The target is a MarR family transcriptional regulator, one of a group of DNA-binding proteins widespread in bacteria. Its binding site here is a mostly helical surface edged by loops.

Target sequence: MANVMSPIVAERIWALPLSGSAVKFLQYLVSRSDFGGTLPVRQKDMAAEYGVTPQAISGLMAPLCDLNIVLRPRSEERNGNSYRLHPLAAKYESPEAMEAAFRASLARIQAGDLPNLKLPTYHQAPPAPTGRPKLQVA

The starting design, a helical minibinder of 77 residues: SSEEAKLEMVKRVFMAALEYKDEVNREKGAGSEEAREAISSIIDLTESMLSAMESSFSDPEKREAIEKMKRKLEELR

This is the structural model for those sequences.
Amino acid sequence: MANVMSPIVAERIWALPLSGSAVKFLQYLVSRSDFGGTLPVRQKDMAAEYGVTPQAISGLMAPLCDLNIVLRPRSEERNGNSYRLHPLAAKYESPEAMEAAFRASLARIQAGDLPNLKLPTYHQAPPAPTGRPKLQVA
Amino acid sequence: SSEEAKLEMVKRVFMAALEYKDEVNREKGAGSEEAREAISSIIDLTESMLSAMESSFSDPEKREAIEKMKRKLEELR
Repeated sequence: MANVMSPIVAERIWALPLSGSAVKFLQYLVSRSDFGGTLPVRQKDMAAEYGVTPQAISGLMAPLCDLNIVLRPRSEERNGNSYRLHPLAAKYESPEAMEAAFRASLARIQAGDLPNLKLPTYHQAPPAPTGRPKLQVA
Repeated sequence: SSEEAKLEMVKRVFMAALEYKDEVNREKGAGSEEAREAISSIIDLTESMLSAMESSFSDPEKREAIEKMKRKLEELR
């Protein structure tokens, strides 16, 4: 079964303003998500599976929610699995499904029903300043 | 080919953004501040998507086609 991975997750995860722990958790969420971003695992079951407390799950969710990569529940119980991945951070079953999700997301963003992702818009982020080459002898 | 199928998805993403821009202009009024902000935000997102998708291509002709799409988006900002 072929998957079309979200380009933001597949190609740009290194450029996201996230800690290593948040990146690892995002990979977990995408792995456990259904196509389109539904998260069927309840938060307490996530905590058990991931090997942390439910409070730690909330802490891992927060930076993803800050970027709108993860969407908070609107009117659901907070203790369920009501979090969702943003449609443009999700995986899809085909390129056609991904394109349809992109079209729907643009319409929902314009109508105010879906927040836009808060991600860098430039082609390539430069390396961090600490990535300079090691000095040999000048 | 696998890169041909990926390029078709890139083209569809690009066309969706253009269609969205036209709908925003119709609904909010071309040249309005609301329309400009919505269009700028969607162009930012679409360029990020195209750049991410482009990184998986090795064929220089296909990479150039994607770069042309990104330049067109900038013209529409």

The site mixes nonpolar target residues, including P7, I8, L88, M98, F102 and L106, with polar ones such as E11, R12, E99, R103, Q110 and N116. The binder meets it with helices 1 and 2. All the structures and binding outcomes that follow come from prediction, and none has been measured. Each trial makes its substitutions in the best design so far and is compared with that design.

In trial 1, M49R yields a binder predicted to grip the target far less firmly than the starting design. The binder's M49, on helix 2, nestles against the target's P7, M98 and F102. With arginine there, the binder has no reliable placement on the target. The likely reason is that this nonpolar patch suits the shape and greasiness of methionine, whereas arginine is longer and charged.

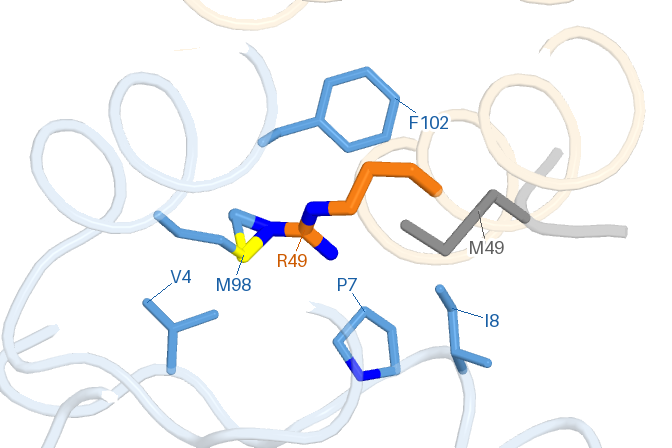
M49R beside target residues P7, M98 and F102, with the old side chain in gray, the new one in orange and the target's residues in blue. These views use one predicted model apiece and draw its polar contacts as dashes; the text goes by what most predictions agree on, which may be fewer bonds.

If V13A is made, as in trial 2, binding is expected to be poorer. V13 on binder helix 1 rests against the target's F102, and the alanine variant cannot be placed with confidence. Removing two methyl groups probably leaves that aromatic ring less well covered.

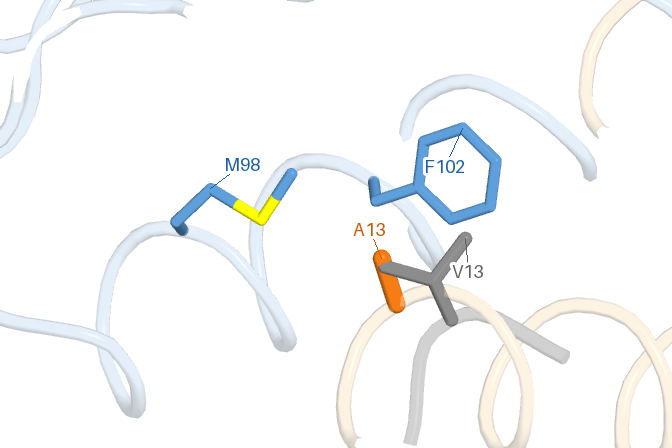
V13A with target residues M98 and F102.

For E19Y, trial 3, predicted binding deteriorates sharply. The binder's E19, on helix 1, forms a salt bridge with the target's R103. Tyrosine is bulky and neutral, so it cannot supply the same charge pairing, which may be why no convincing complex emerges.

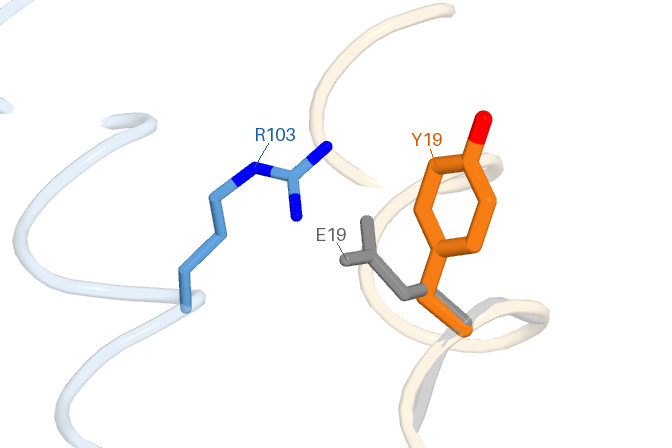
E19Y overlaid on the earlier design's pose, with target residue R103.

In silico, the L45S substitution of trial 4 should lower affinity for the target. L45 on binder helix 2 lies against the target's L88 and F102, while the serine variant's position on the target is uncertain. A hydroxyl is plausibly a poor neighbour for these side chains, which offer little to replace its hydrogen bonds with water.

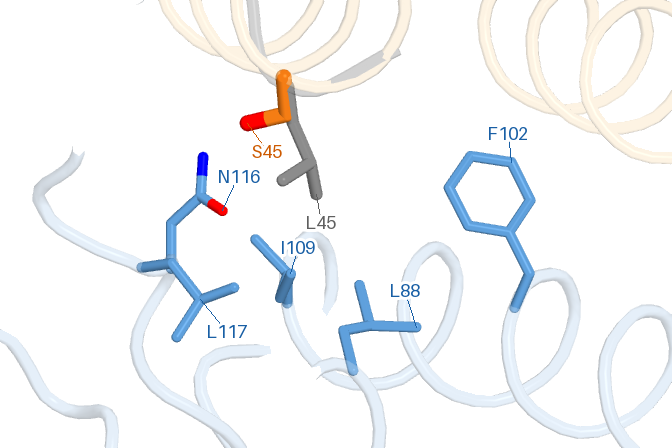
L45S overlaid on the earlier design's pose, with target residues L88, F102 and I109.

Trial 5, L45I, yields a binder modelled to grip the target about as firmly as before. Isoleucine meets the same target residues, L88 and F102, so the position appears to tolerate different branching in a nonpolar side chain. With no clear gain, the substitution is not kept.

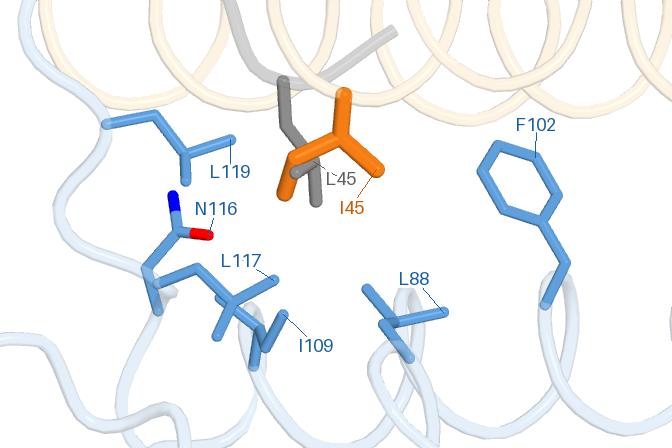
L45I among target residues L88, F102, I109 and L119.

With D44A in trial 6, predicted binding is comparable. D44 on binder helix 2 only grazes the target's T121, and alanine makes no lasting contact. There seems to be little at stake here, and the aspartate stays.

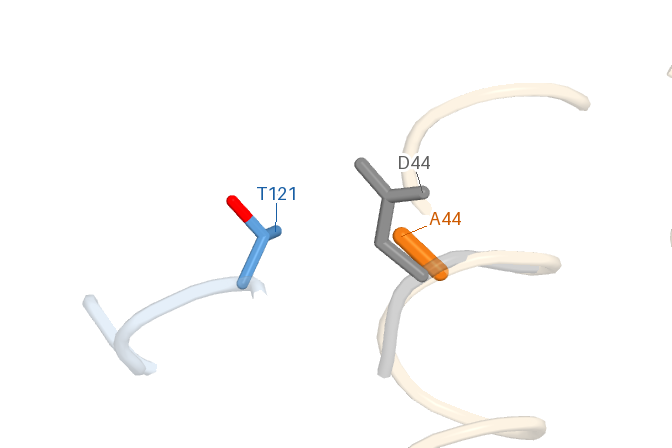
D44A near target residue T121.

For M9W, trial 7, computed binding is essentially unchanged. On binder helix 1, tryptophan leans on the target's P95 just as methionine does, and elsewhere the binder's A52 picks up the target's I8. There is apparently room for a large ring but no reward for it, so M9 remains.

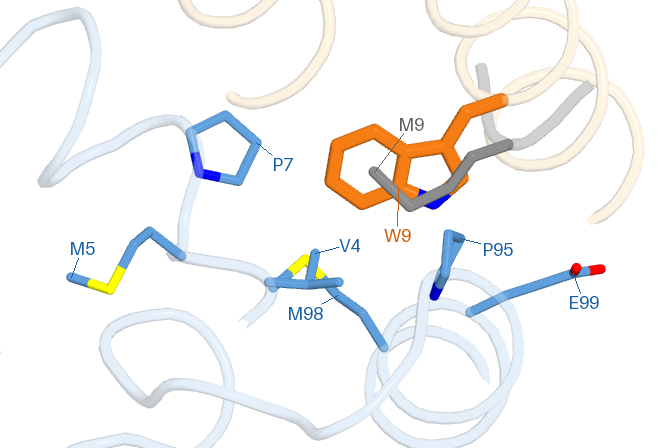
M9W with target residues P7, P95, M98 and E99.

By computation, L45D in trial 8 should lower affinity greatly. The leucine that meets the target's L88 and F102 gives way to a carboxylate, and the binder no longer settles into a credible position. Taking a charge out of water generally costs more than burying a hydroxyl, which would explain why aspartate fares worse than serine.

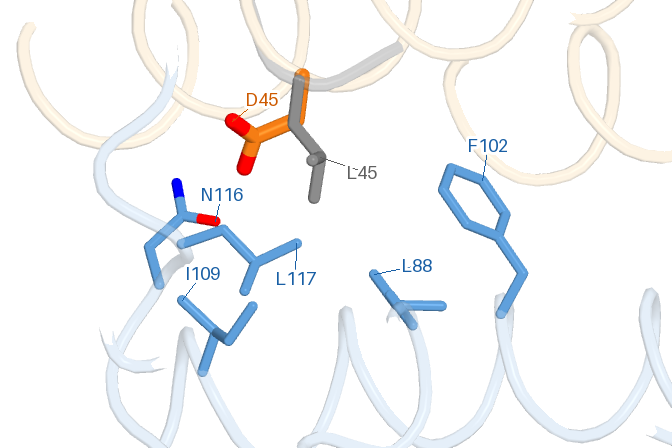
L45D overlaid on the earlier design's pose, with target residues L88, F102 and I109.

Trial 9, S41Y/S51T, yields a binder predicted to hold the target less firmly. Both positions are on binder helix 2: S41 hydrogen-bonds to the target's N116, partly through backbone, and S51 just brushes the target's R12. The variant's placement is too uncertain to assign new contacts. Tyrosine may crowd the target loop around N116, but neither substitution is tested alone, so the blame cannot be assigned. The starting design is still the best design so far.

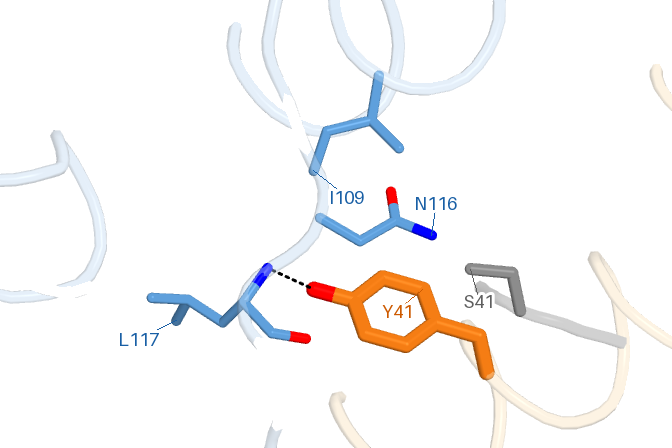
S41Y with target residues I109, N116 and L117.

If S56G is made, as in trial 10, binding is predicted to be better. This position on binder helix 2 only skims the target's E11, as either serine or glycine. The difference appears a helical turn away, where the binder's A52 gains contact with the target's I8. Glycine may let the helix settle a little differently, although M9W adds the same contact without benefit, so the contacts do not fully explain the gain. S56G is carried forward.

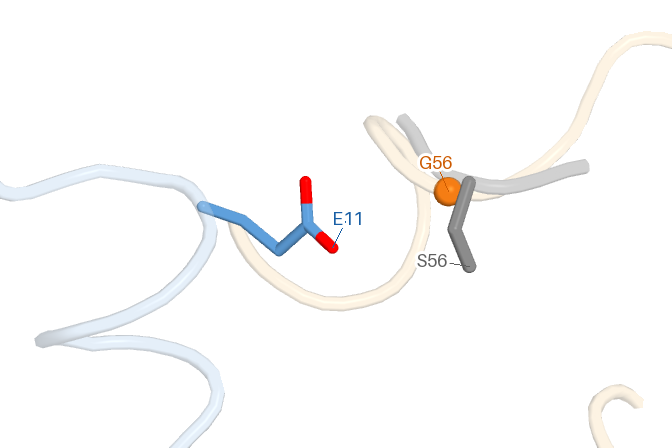
S56G beside target residue E11.

For M49L, trial 11, modelled binding deteriorates greatly relative to the S56G design. In that design the binder's M49 touches the target's P7, I8 and F102. Leucine touches them too, but the binder's A52 loses its contact with the target's I8. That is a small visible change for so large a loss. Perhaps branched leucine cannot follow the surface as flexible methionine does, in which case being hydrophobic is not enough here.

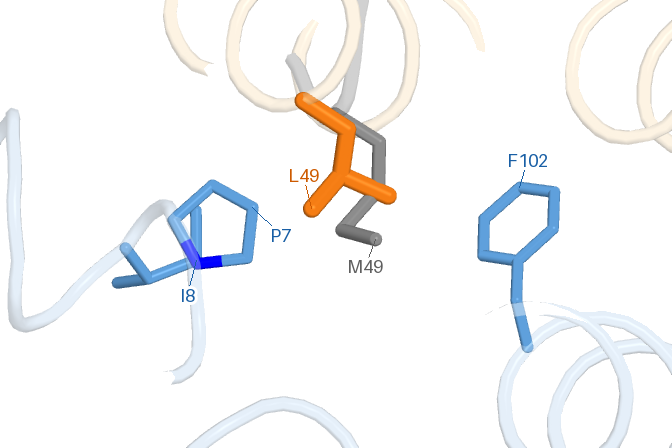
M49L with target residues P7, I8 and F102.

In silico, E74S in trial 12 should leave affinity about where it is. The position is on binder helix 3, and neither glutamate nor serine engages the target steadily, which fits the neutral result. The substitution is not adopted.

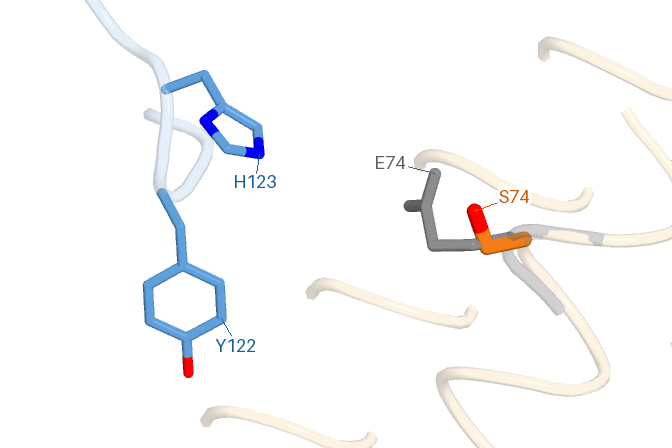
E74S with target residues Y122 and H123.

In trial 13, M49K yields a binder expected to grip the target far less firmly. Where methionine fits against the target's P7, I8 and F102, lysine gives no dependable bound arrangement. Lysine is also long and unbranched, but it ends in a charge. Taken with arginine and leucine, this suggests that the patch needs a side chain that is both flexible and nonpolar.

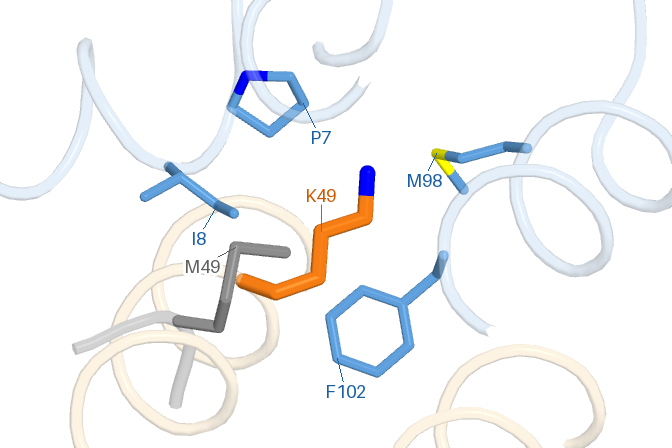
M49K with target residues P7, I8, M98 and F102.

If L45A/E47N is made, as in trial 14, binding is predicted to be far better. On binder helix 2, leucine's packing against the target's L88 and F102 gives way to alanine's light touches on F102, L106, I109 and N116. Binder position 47 has no steady target contact before or after. The wider interface changes too: the binder's M49 now reaches the target's L88, its K6 forms a salt bridge with the target's E11, and its A38 meets the target's Q110, while its Y20 stops packing against that glutamine.

One reading is that a small nonpolar residue lets the helix seat itself better, with M49 taking over some of leucine's work. Alanine would do this without the polarity of serine or aspartate. E47N also removes a negative charge, however, and neither change is isolated, so the credit belongs to the pair. Both join S56G in the best design so far.

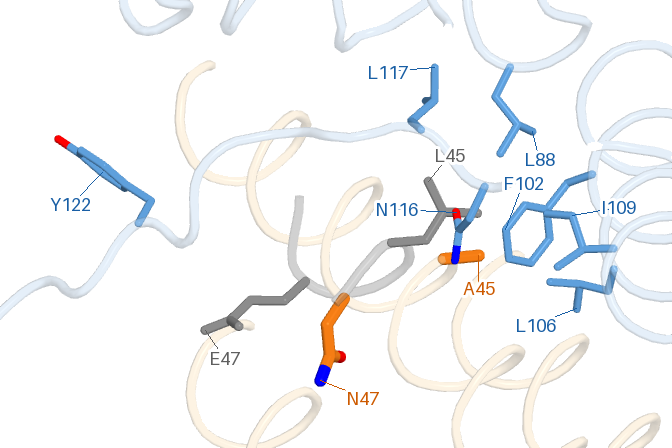
L45A/E47N with target residues L88, F102, L106, I109 and N116.

For G56R, trial 15, predicted binding deteriorates steeply. Glycine hardly reaches the target's E11, whereas arginine forms a salt bridge with it, lies against both it and the target's P7, and hydrogen-bonds to the backbone of the target's M5. But the binder shifts, breaking the salt bridges from its K6 to the target's E11 and from its R12 to the target's E96, as well as the hydrogen bond from its S55 to the target's R12. The long side chain seems to win local contacts at the expense of the overall fit, so glycine stays.

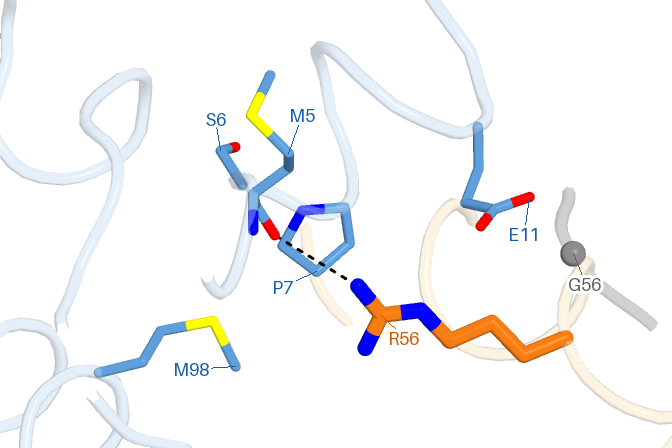
G56R with target residues M5, P7 and E11.

By computation, M53L in trial 16 should not appreciably alter affinity. Either side chain on binder helix 2 rests on the target's P7. The same exchange is costly at binder position 49, presumably because that residue must fit several neighbours at once. M53 is retained.

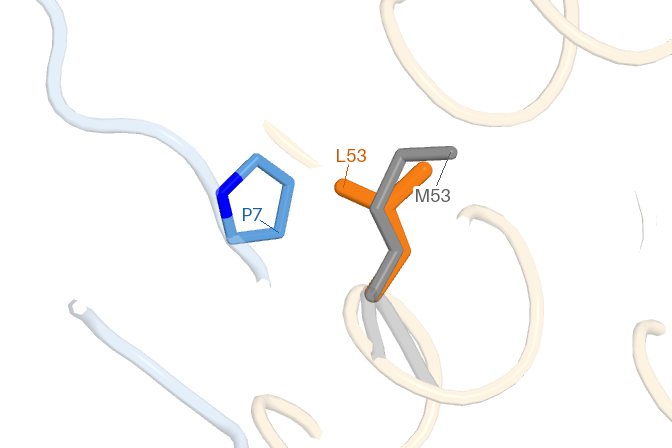
M53L against target residue P7.

Trial 17, A16E, yields a binder predicted to grip the target much less firmly. A16 on binder helix 1 sits against the target's F102 and R103, and the glutamate variant has no trustworthy placement. The nearby arginine might look like a partner for an acid, but there is probably too little room for a larger, charged side chain beside the phenyl ring.

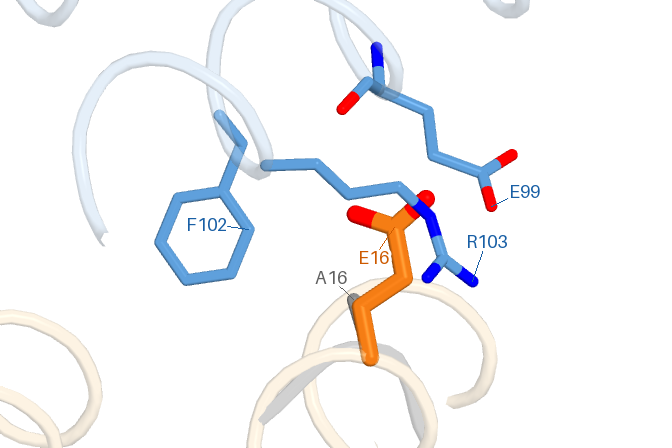
A16E overlaid on the earlier design's pose, with target residues E99, F102 and R103.

With Y20E in trial 18, binding is expected to be better. On binder helix 1, tyrosine contacts the target's L106 and A107 and hydrogen-bonds to its Q110. Glutamate lies against all of these without the hydrogen bond, and the binder's V24 and I42 also come into contact with Q110. In exchange, the binder's K28 leaves Q110, its R12 loses the salt bridge to the target's E96, and its S41 loses the backbone hydrogen bond to the target's N116. A slimmer side chain may let the helices close around Q110, though these mixed changes do not settle the cause. Y20E is kept.

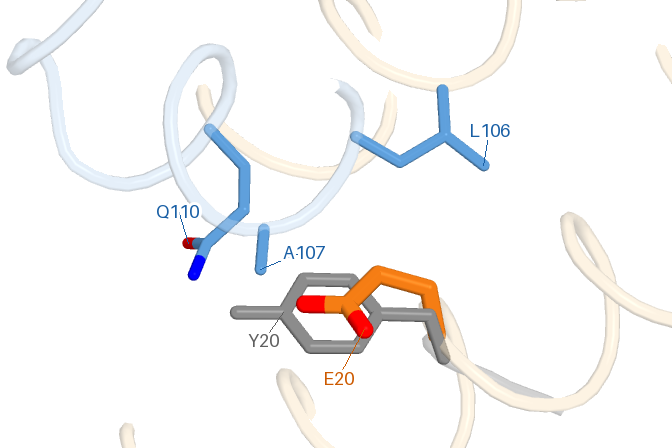
Y20E with target residues L106, A107 and Q110.

The best design overall carries Y20E/L45A/E47N/S56G. It is predicted to bind far better than the starting design, and its interface is modelled with confidence.

Final sequence: SSEEAKLEMVKRVFMAALEEKDEVNREKGAGSEEAREAISSIIDATNSMLSAMESGFSDPEKREAIEKMKRKLEELR

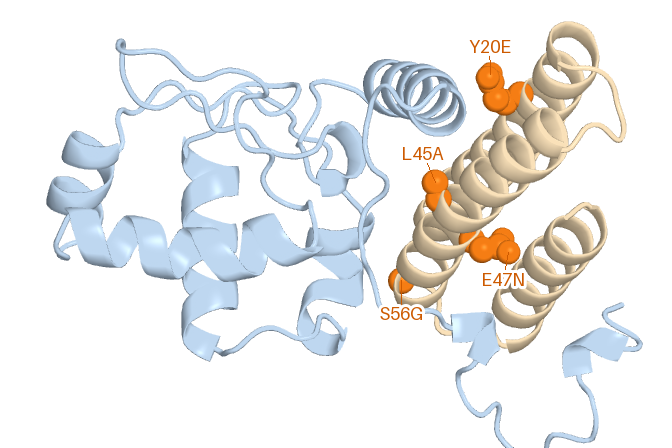
The whole final complex, with the target in pale blue, the binder in pale orange and the side chains that differ from the start as orange spheres.

The predictions favor a binder that fits closely over the target's F102 and the nonpolar surface formed by its P7, I8, L88 and L106. The binder's V13, A16, T46 and M49 surround F102, its A52 and M53 help cover P7, and its I42 meets L106. Among the residues tried, binder position 49 does best with flexible, nonpolar methionine, position 13 with the bulk of valine, and position 16 with small alanine. Position 45 favors a nonpolar side chain, with the best result from alanine paired with E47N, and position 56 favors glycine.

Around that core, the predictions favor glutamate at binder position 19, paired with the target's R103, and glutamate over tyrosine at position 20, beside the target's Q110. The final model also has salt bridges from the binder's K6 and R12 to the target's E11 and E99, respectively, though neither is tested directly. Binder positions 9, 44, 53 and 74 tolerate the substitutions tried without gaining from them. The changes to avoid, as predicted, are a charge at 16, 45 or 49, serine at 45, leucine at 49, alanine at 13, tyrosine at 19, the S41Y/S51T pair, and a long side chain such as arginine at 56, whose new contacts come with a shift of the whole binder.